# Design review: a nanobody against a BFN domain-containing protein

The target is a BFN domain-containing protein from Lactobacillaceae.

Target sequence: MKQVAGTILSIDDGTPSFLVTVDQATGKYGFFNTTVSEDKTALASVLDELHNDLAIDLESLRLSELTTCELDAENISLFVFDHVQVDASLESKASAHGLAFVQGNKLHELFHDVKFDAAPVFD

Starting nanobody sequence: EVQLVESGGGLVQPGGSLTLSCAASGFPLSIANMAWYRQAPGKKRELVAFINIGGETAYMDSVKGRFTISRDNAKNSVYLQMNSLRAEDTAVYYCAAYFRATYEDSWGQGTLVTVSS

Here is the predicted structure of the unmutated complex.
Amino acid sequence: MKQVAGTILSIDDGTPSFLVTVDQATGKYGFFNTTVSEDKTALASVLDELHNDLAIDLESLRLSELTTCELDAENISLFVFDHVQVDASLESKASAHGLAFVQGNKLHELFHDVKFDAAPVFD
Amino acid sequence: EVQLVESGGGLVQPGGSLTLSCAASGFPLSIANMAWYRQAPGKKRELVAFINIGGETAYMDSVKGRFTISRDNAKNSVYLQMNSLRAEDTAVYYCAAYFRATYEDSWGQGTLVTVSS
């Protein structure tokens, strides 16, 4: 079955943060991922999962980037969304699903698995 | 100085085809991810199709197999080929650009597509 990955970029006062999974045993970060059903597009599958898990208003989301990341030695699509207000309510819902917004400068290992055309520098 | 101008909208019969164009100025298209959105009367704006800098595309379910987004960096333009048009495709179509380096976006003013007998 095909898999697809997603993340949300949030910028607070010029500081970018990304929605990531947090492995409780290792502390390692990953991208949110889900299975693409055969009668849905990868984009629709990611959007549905974000709405179902985080109750995010899909109409407020913007797709800002489509790239590729490596998951289990396979390349899968990575969708990057933005235009989400990150408040305590969203952070609480994210935490309940093993997700967190983490500053980009803490994600260098994760970003090694991503194939950006012109990768931004995060400090 | 960044500007996006959509064109090619108009009246078309169900089952017909139409090509929308988006002319970009003030930046080289090669630095932007591009998308088409649409807004039907009384509805909220929705994503239709997306194309990244490298030419990879994504589509919403409602247009999969009927619409094709493309880019021509030499002409600084993005296109939306719309085939097998239906009444529900009636909307104002907007071109949008996303700039990774600045996290900014830019939007065109839109072009109206009406699908009607």

Every structure and outcome here is a model's prediction, untested by experiment.

## CDR contacts around the target's Arg62–Leu66 strand

The first mutant swaps binder Asn33 to Ser and Tyr98 to Trp. Asn33, in CDR1, hydrogen-bonds to target Glu65 and the Ser64 backbone, while Tyr98, in CDR3, rests against target Arg62 and Ser64 and hydrogen-bonds to Asp82. With both swaps in place, predicted binding falls. Ser33 only grazes target Ser64, and Trp98 keeps just the Arg62 contact. The missing hydrogen bonds probably matter, though neither swap can be blamed separately.

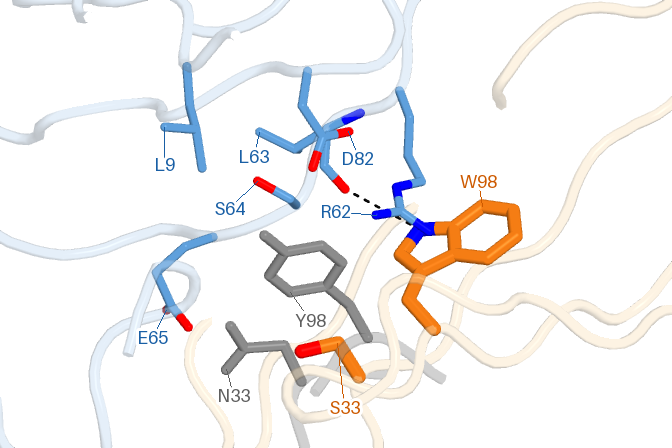
Binder Asn33 to Ser and Tyr98 to Trp near target Arg62, Ser64, Glu65 and Asp82, with old side chains gray, new ones orange and target residues blue. Throughout, dashed lines are the polar contacts of just the one model drawn; the text goes by what most predictions agree on, which may be fewer bonds.

Binder Asn52 to Asp changes a CDR2 residue that hydrogen-bonds to the backbone of target Leu66. In the model, this mutant looks like a worse binder than the parent sequence, which is still the starting design. The bond disappears and Asp52 sits close to target Glu65. Aspartate lacks asparagine's hydrogen-bond donor, and the two acids probably repel.

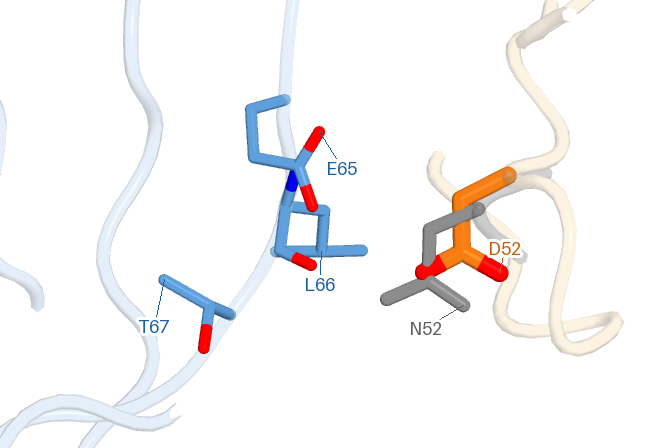
Binder Asn52 to Asp beside target Glu65, Leu66 and Thr67.

Binder Phe50 to Val and Ala58 to Ile also lie in CDR2. Phe50 covers target Leu63 through Leu66, and Ala58 meets target Leu43 and Phe79. As a result of these swaps, much predicted affinity is lost, and the model cannot place the binder reliably. Valine may leave a gap where the ring lay, isoleucine may crowd a site suited to alanine, or both.

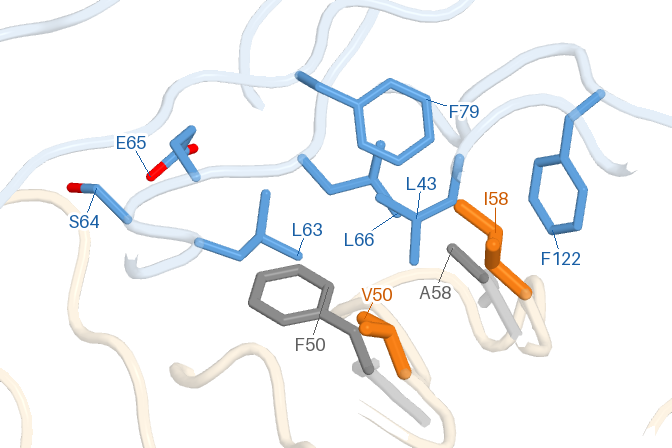
Binder Phe50 to Val and Ala58 to Ile with target Leu43, Leu63 through Leu66, and Phe79.

Binder Glu56 to Phe replaces a CDR2 acid that merely brushes target Leu66, Thr67 and Thr68. With it in place, the binder is predicted to match the parent sequence, and the swap is not kept. The ring reaches target Ala119, Pro120 and Phe122, while binder Tyr98 loses its bond to target Asp82. These changes may cancel, or both may matter little.

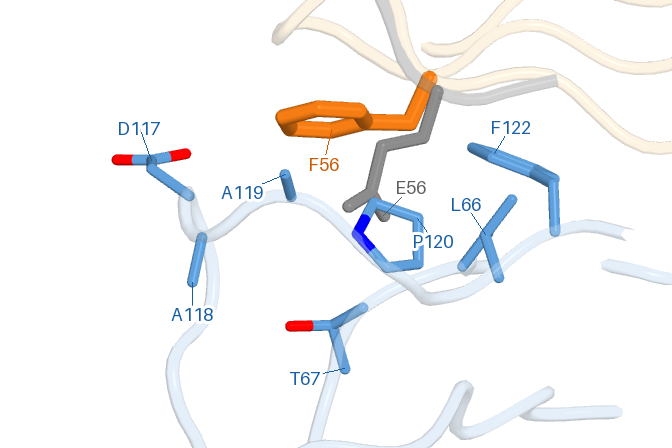
Binder Glu56 to Phe near target Leu66, Ala119, Pro120 and Phe122.

Binder Asn52 to Arg comes with Arg100 to Trp. Asn52 bonds to the target's Leu66 backbone; Arg100, in CDR3, forms a salt bridge with target Glu65, leans on Phe116 and bonds to the Ala118 backbone. The pair is predicted to yield a far looser binder, with no dependable bound structure. Crowding at position 52 and removal of the salt bridge are both plausible causes.

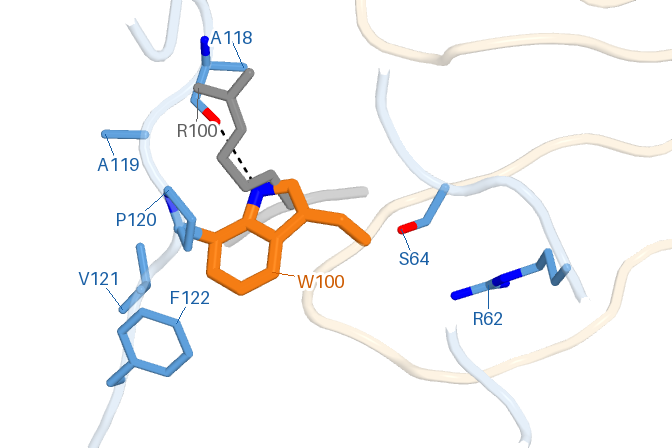
Binder Arg100 to Trp with target Arg62, Ser64 and Ala118 through Phe122.

Binder Ala101 to Arg alters a CDR3 residue with no consistent target contact. With this swap in place, predicted binding rises, and the mutant becomes the parent sequence. Arg101 only skims target Val121, so direct contacts do not explain the gain. Extra positive charge might suit a site with several acidic residues.

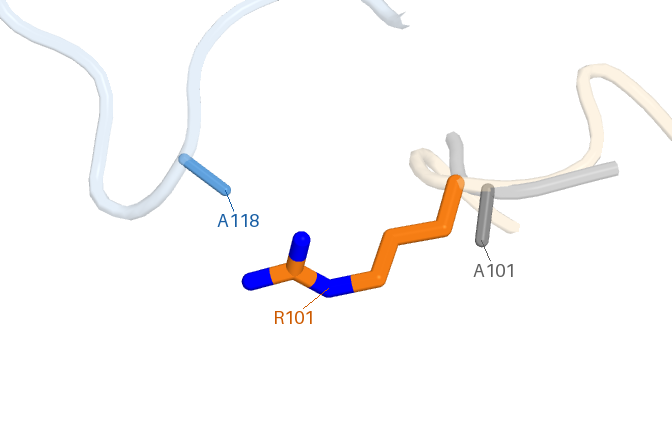
Binder Ala101 to Arg near target Ala118.

Binder Asn33 to Ser and Tyr98 to Trp return on this new background, where Asn33 bonds to target Ser64 and Glu65 and Tyr98 lies against Arg62 and Ser64. The mutant looks like a worse predicted binder than the parent sequence. Trp98 finds a hydrogen bond to the target's Leu63 backbone, but Ser33 again makes only glancing contact, suggesting that serine is too short. Binder Tyr103 also trades target Leu9 and Val121 for Asp82 and His83, so the cause remains mixed.

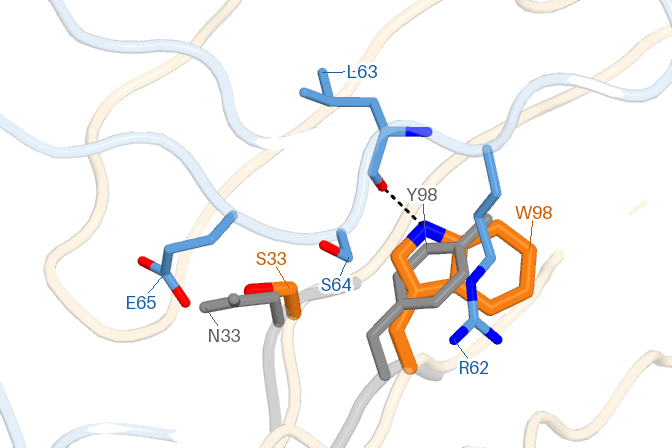
Binder Asn33 to Ser and Tyr98 to Trp along target Arg62 through Glu65.

Binder Asn52 to Trp and Tyr98 to Ser replace, respectively, the partner of the target's Leu66 backbone and the ring over target Arg62 and Ser64. As a result, predicted affinity drops sharply, and no trustworthy complex emerges. Tryptophan may be too bulky at position 52, while serine at 98 may leave the strand uncovered.

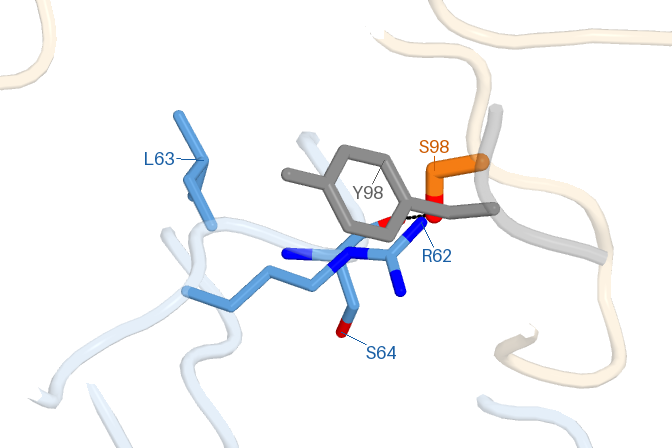
Binder Tyr98 to Ser beside target Arg62, Leu63 and Ser64.

Binder Asn52 to Ser and Tyr98 to Asn alter those same contacts with target Leu66, Arg62 and Ser64. With both in place, the binder is predicted to outperform the parent sequence, and both are carried forward. Ser52 nestles against target Leu66, and Asn98 hydrogen-bonds to the backbone of target Leu63 and Ser64. Binder Thr102 and Lys64 gain bonds to target Arg62 and Lys40, respectively, although binder Tyr103 leaves target Leu9 and Ile11. Compact polar residues may fit the strand closely, but their separate contributions are unknown.

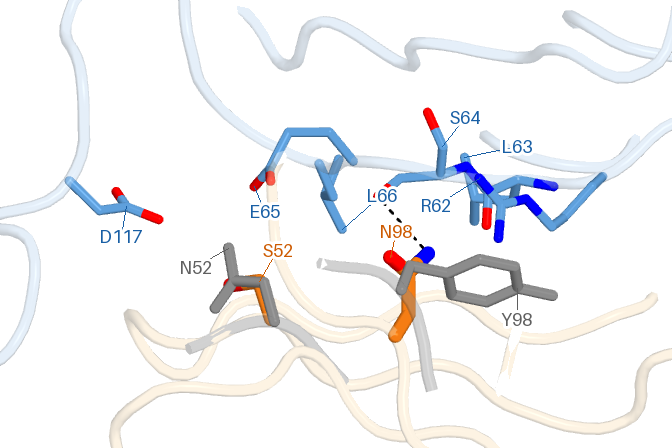
Binder Asn52 to Ser and Tyr98 to Asn along target Arg62 through Leu66.

## The surface around target Arg62, Leu63 and Asp82

Binder Pro28 to Val is paired with Glu104 to Asp. Pro28, in CDR1, rests on target Phe122, and Glu104, in CDR3, lightly touches target Arg62 and His83. These swaps are predicted to yield a much looser binder. Val28 makes no lasting contact, Asp104 just reaches target Arg62, and binder Lys64 loses its bond to target Lys40, though CDR3 gains some packing. Losing proline's rigidity and aromatic partner may contribute, but the contacts hardly explain so large a drop.

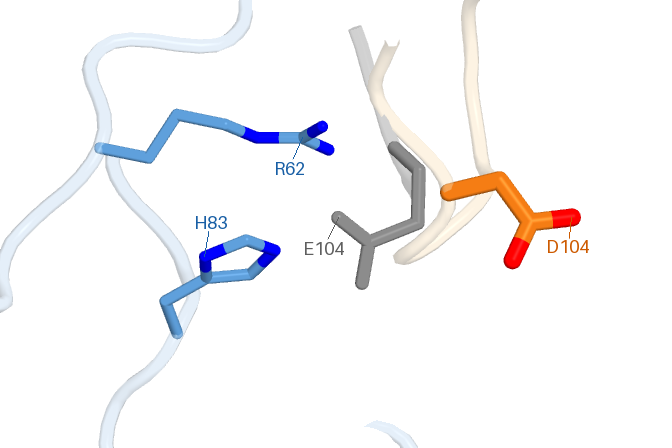
Binder Glu104 to Asp near target Arg62 and His83.

Binder Asn98 to Tyr restores the original ring, alongside Asp105 to Trp in CDR3. Asn98 bonds to the target's Leu63 and Ser64 backbone, and Asp105 forms a salt bridge with target Arg62. With both swaps in place, predicted binding rises, making this the parent sequence. The binder shifts: Tyr98 meets target Ser64, while Trp105 spreads over target Arg62, Leu63, Ser64 and Asp82, hydrogen-bonding to the last. In the binder's framework, Tyr37 bonds to the target's Leu63 backbone and Lys44 pairs with target Asp57, while some contacts around target Thr41 and Leu43 lapse. The broad indole may outweigh the lost salt bridge, though neither swap is isolated.

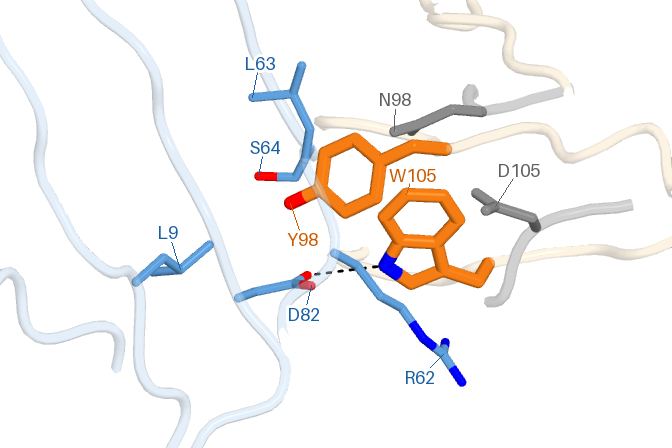
Binder Asn98 to Tyr and Asp105 to Trp with target Arg62, Leu63, Ser64 and Asp82.

Binder Phe50 to Trp enlarges the ring lying across target Leu63 through Leu66. In the model, this mutant looks like a worse binder than the parent sequence. Trp50 gains a bond to the target's Leu63 backbone but leaves Ser64, and binder Asp61 loses its bond to the target's Thr41 backbone. Despite added contacts elsewhere, the larger ring probably seats less well.

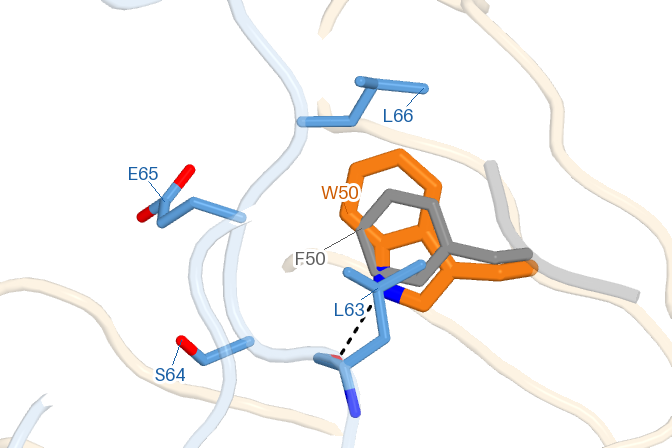
Binder Phe50 to Trp over target Leu63 through Leu66.

Binder Trp105 to Arg replaces the indole covering target Arg62, Leu63, Ser64 and Asp82. As a result, predicted affinity is neither gained nor lost, and Trp105 stays. Arg105 forms a salt bridge with target Asp82 and bonds to the Leu63 backbone, perhaps offsetting repulsion from target Arg62. Both long side chains reach target Leu63 and Asp82, suggesting that reach matters more than aromaticity.

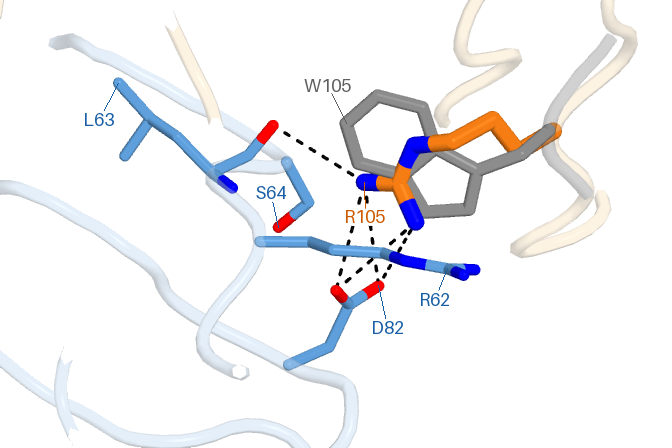
Binder Trp105 to Arg beside target Arg62, Leu63, Ser64 and Asp82.

Binder Phe50 to Trp now accompanies Arg100 to Leu. Phe50 spans target Leu63 through Leu66, while Arg100 pairs with target Glu65 and touches Phe116. With both in place, the binder is predicted to underperform the parent sequence by a wide margin, and its placement becomes uncertain. Trp50 alone costs less, so losing Arg100 and its salt bridge probably adds to the damage.

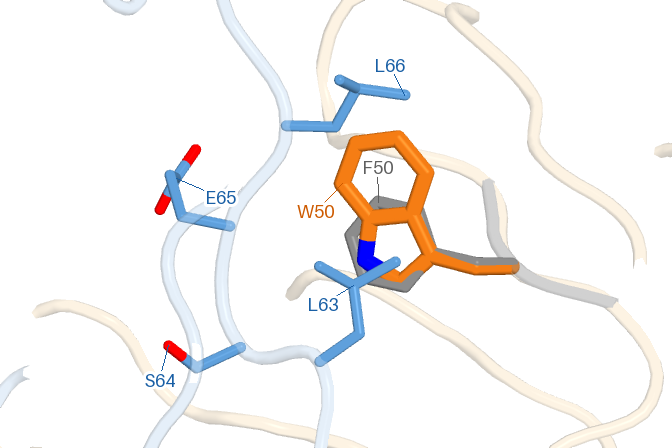
Binder Phe50 to Trp, overlaid on the parent's pose, with target Leu63 through Leu66.

## CDR2 and the rim of the interface

Binder Tyr59 to Phe removes the hydroxyl from a CDR2 residue that now only grazes target Thr41 and Leu43. The swap yields a binder predicted to be equivalent to the parent sequence, which is retained. Phe59 makes the same faint contacts, so the hydroxyl appears dispensable.

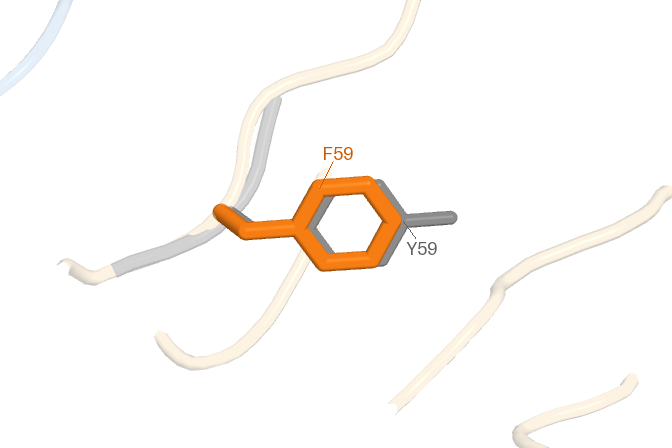
Binder Tyr59 to Phe, with no target residue near enough to draw.

Binder Glu56 to Asp shortens an acid that now rests against target Leu66. With it in place, predicted binding stays level, and Glu56 remains. Asp56 preserves both charge and contact, which probably explains the tie.

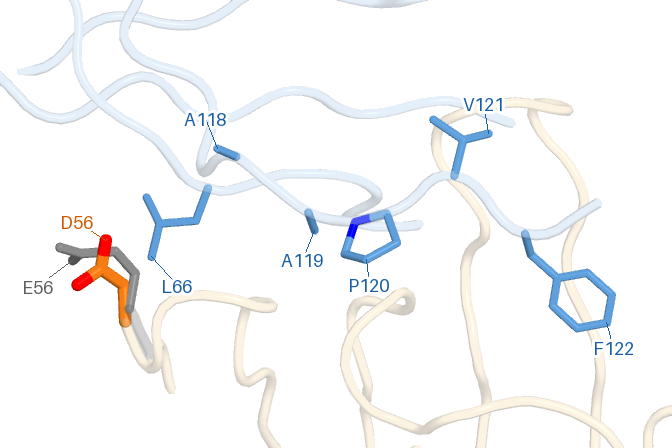
Binder Glu56 to Asp near target Leu66 and Ala118 through Phe122.

Binder Gly54 to Leu adds a side chain at a CDR2 position currently without a stable target contact. In the model, this mutant looks like neither a better nor a worse binder than the parent sequence, and it is not adopted. Leu54 touches target Asp117, but a hydrocarbon against an acid probably offers little.

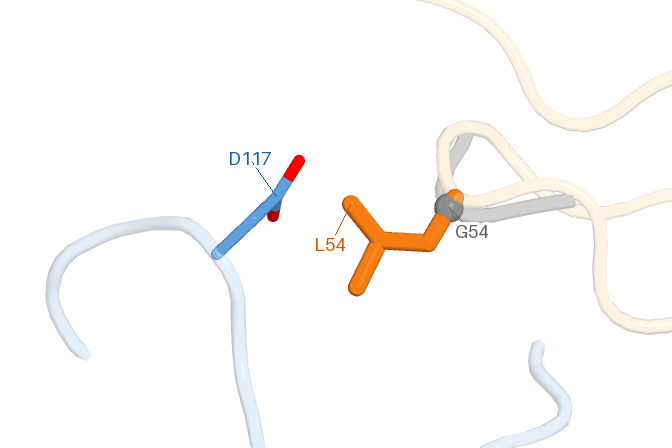
Binder Gly54 to Leu beside target Asp117.

Binder Phe50 to Asp and Glu56 to Val replace the ring over target Leu63 through Leu66 and the acid beside target Leu66. As a result, a great deal of predicted affinity is lost, leaving no reliable bound arrangement. Since position 56 tolerates other swaps, the likelier cause is Asp50, which removes the ring and could bring negative charge near target Glu65. Valine's share is untested.

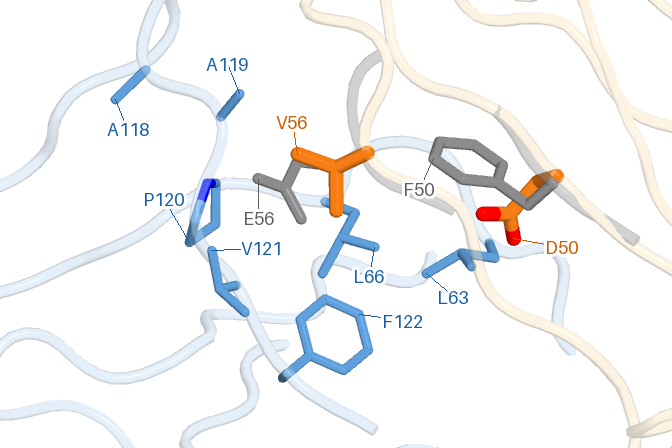
Binder Phe50 to Asp and Glu56 to Val, overlaid on the parent's pose, with target Leu63, Leu66 and Ala118 through Phe122.

Binder Glu56 to Arg reverses the charge of the residue against target Leu66. With it in place, the binder is predicted to match the parent sequence, which stands. Arg56 touches target Leu66 and Thr67 and forms a salt bridge with Asp117, to which binder Ser52 also bonds. These links may be too exposed to water to add much.

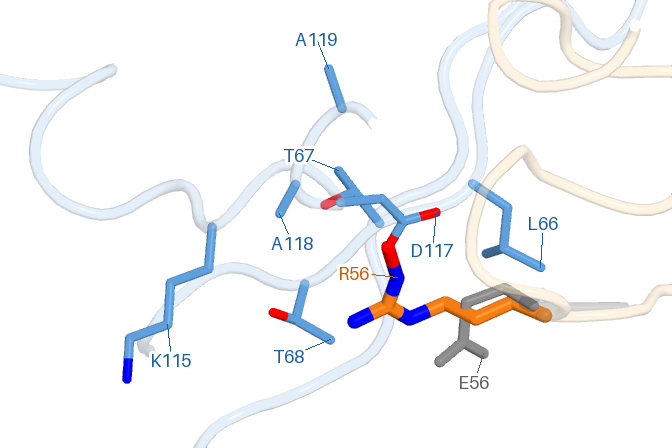
Binder Glu56 to Arg near target Leu66, Thr67 and Asp117.

## The interface as a whole

The best design carries Asn52 to Ser, Ala101 to Arg and Asp105 to Trp, with position 98 back at tyrosine. It is predicted to bind far better than the starting nanobody, and its interface is modelled with confidence.

Final sequence: EVQLVESGGGLVQPGGSLTLSCAASGFPLSIANMAWYRQAPGKKRELVAFISIGGETAYMDSVKGRFTISRDNAKNSVYLQMNSLRAEDTAVYYCAAYFRRTYEWSWGQGTLVTVSS

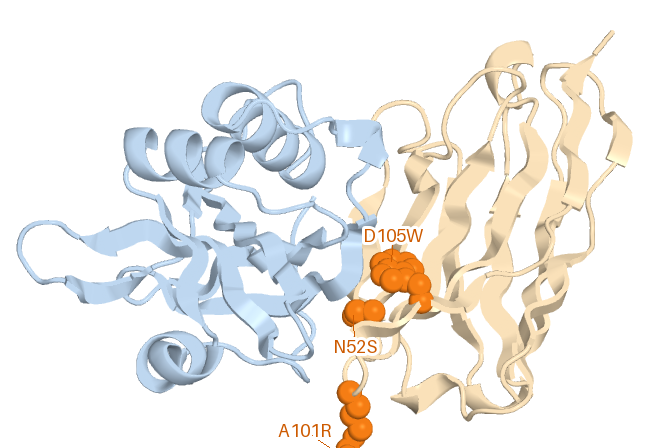
The final complex, with the target pale blue, the binder pale orange and side chains that differ from the start as orange spheres.

The predictions favor a binder that covers the target's Arg62–Leu66 strand and hydrogen-bonds to its backbone. Binder position 50 does best with phenylalanine among the residues tried, and even tryptophan costs predicted affinity. Binder Asn33 and Arg100 give target Glu65 a hydrogen-bond donor and a positive partner. They and Pro28 seem worth keeping, although that evidence comes from paired swaps. In the binder's framework, Tyr37 and Leu47 meet target Leu63, Lys44 meets target Asp57 and Glu59, and Asp61 and Lys64 meet target Thr41; none is tested by a swap.

The models also favor a small, neutral, polar residue at binder position 52, tyrosine or asparagine at 98, arginine at 101, and a long side chain at 105, tryptophan or arginine, that reaches target Asp82. They argue against an acid at binder position 52 and, less directly, against bulk there or loss of the ring at 50. Single swaps at binder positions 54, 56 and 59 leave predicted binding level, even when they add contacts.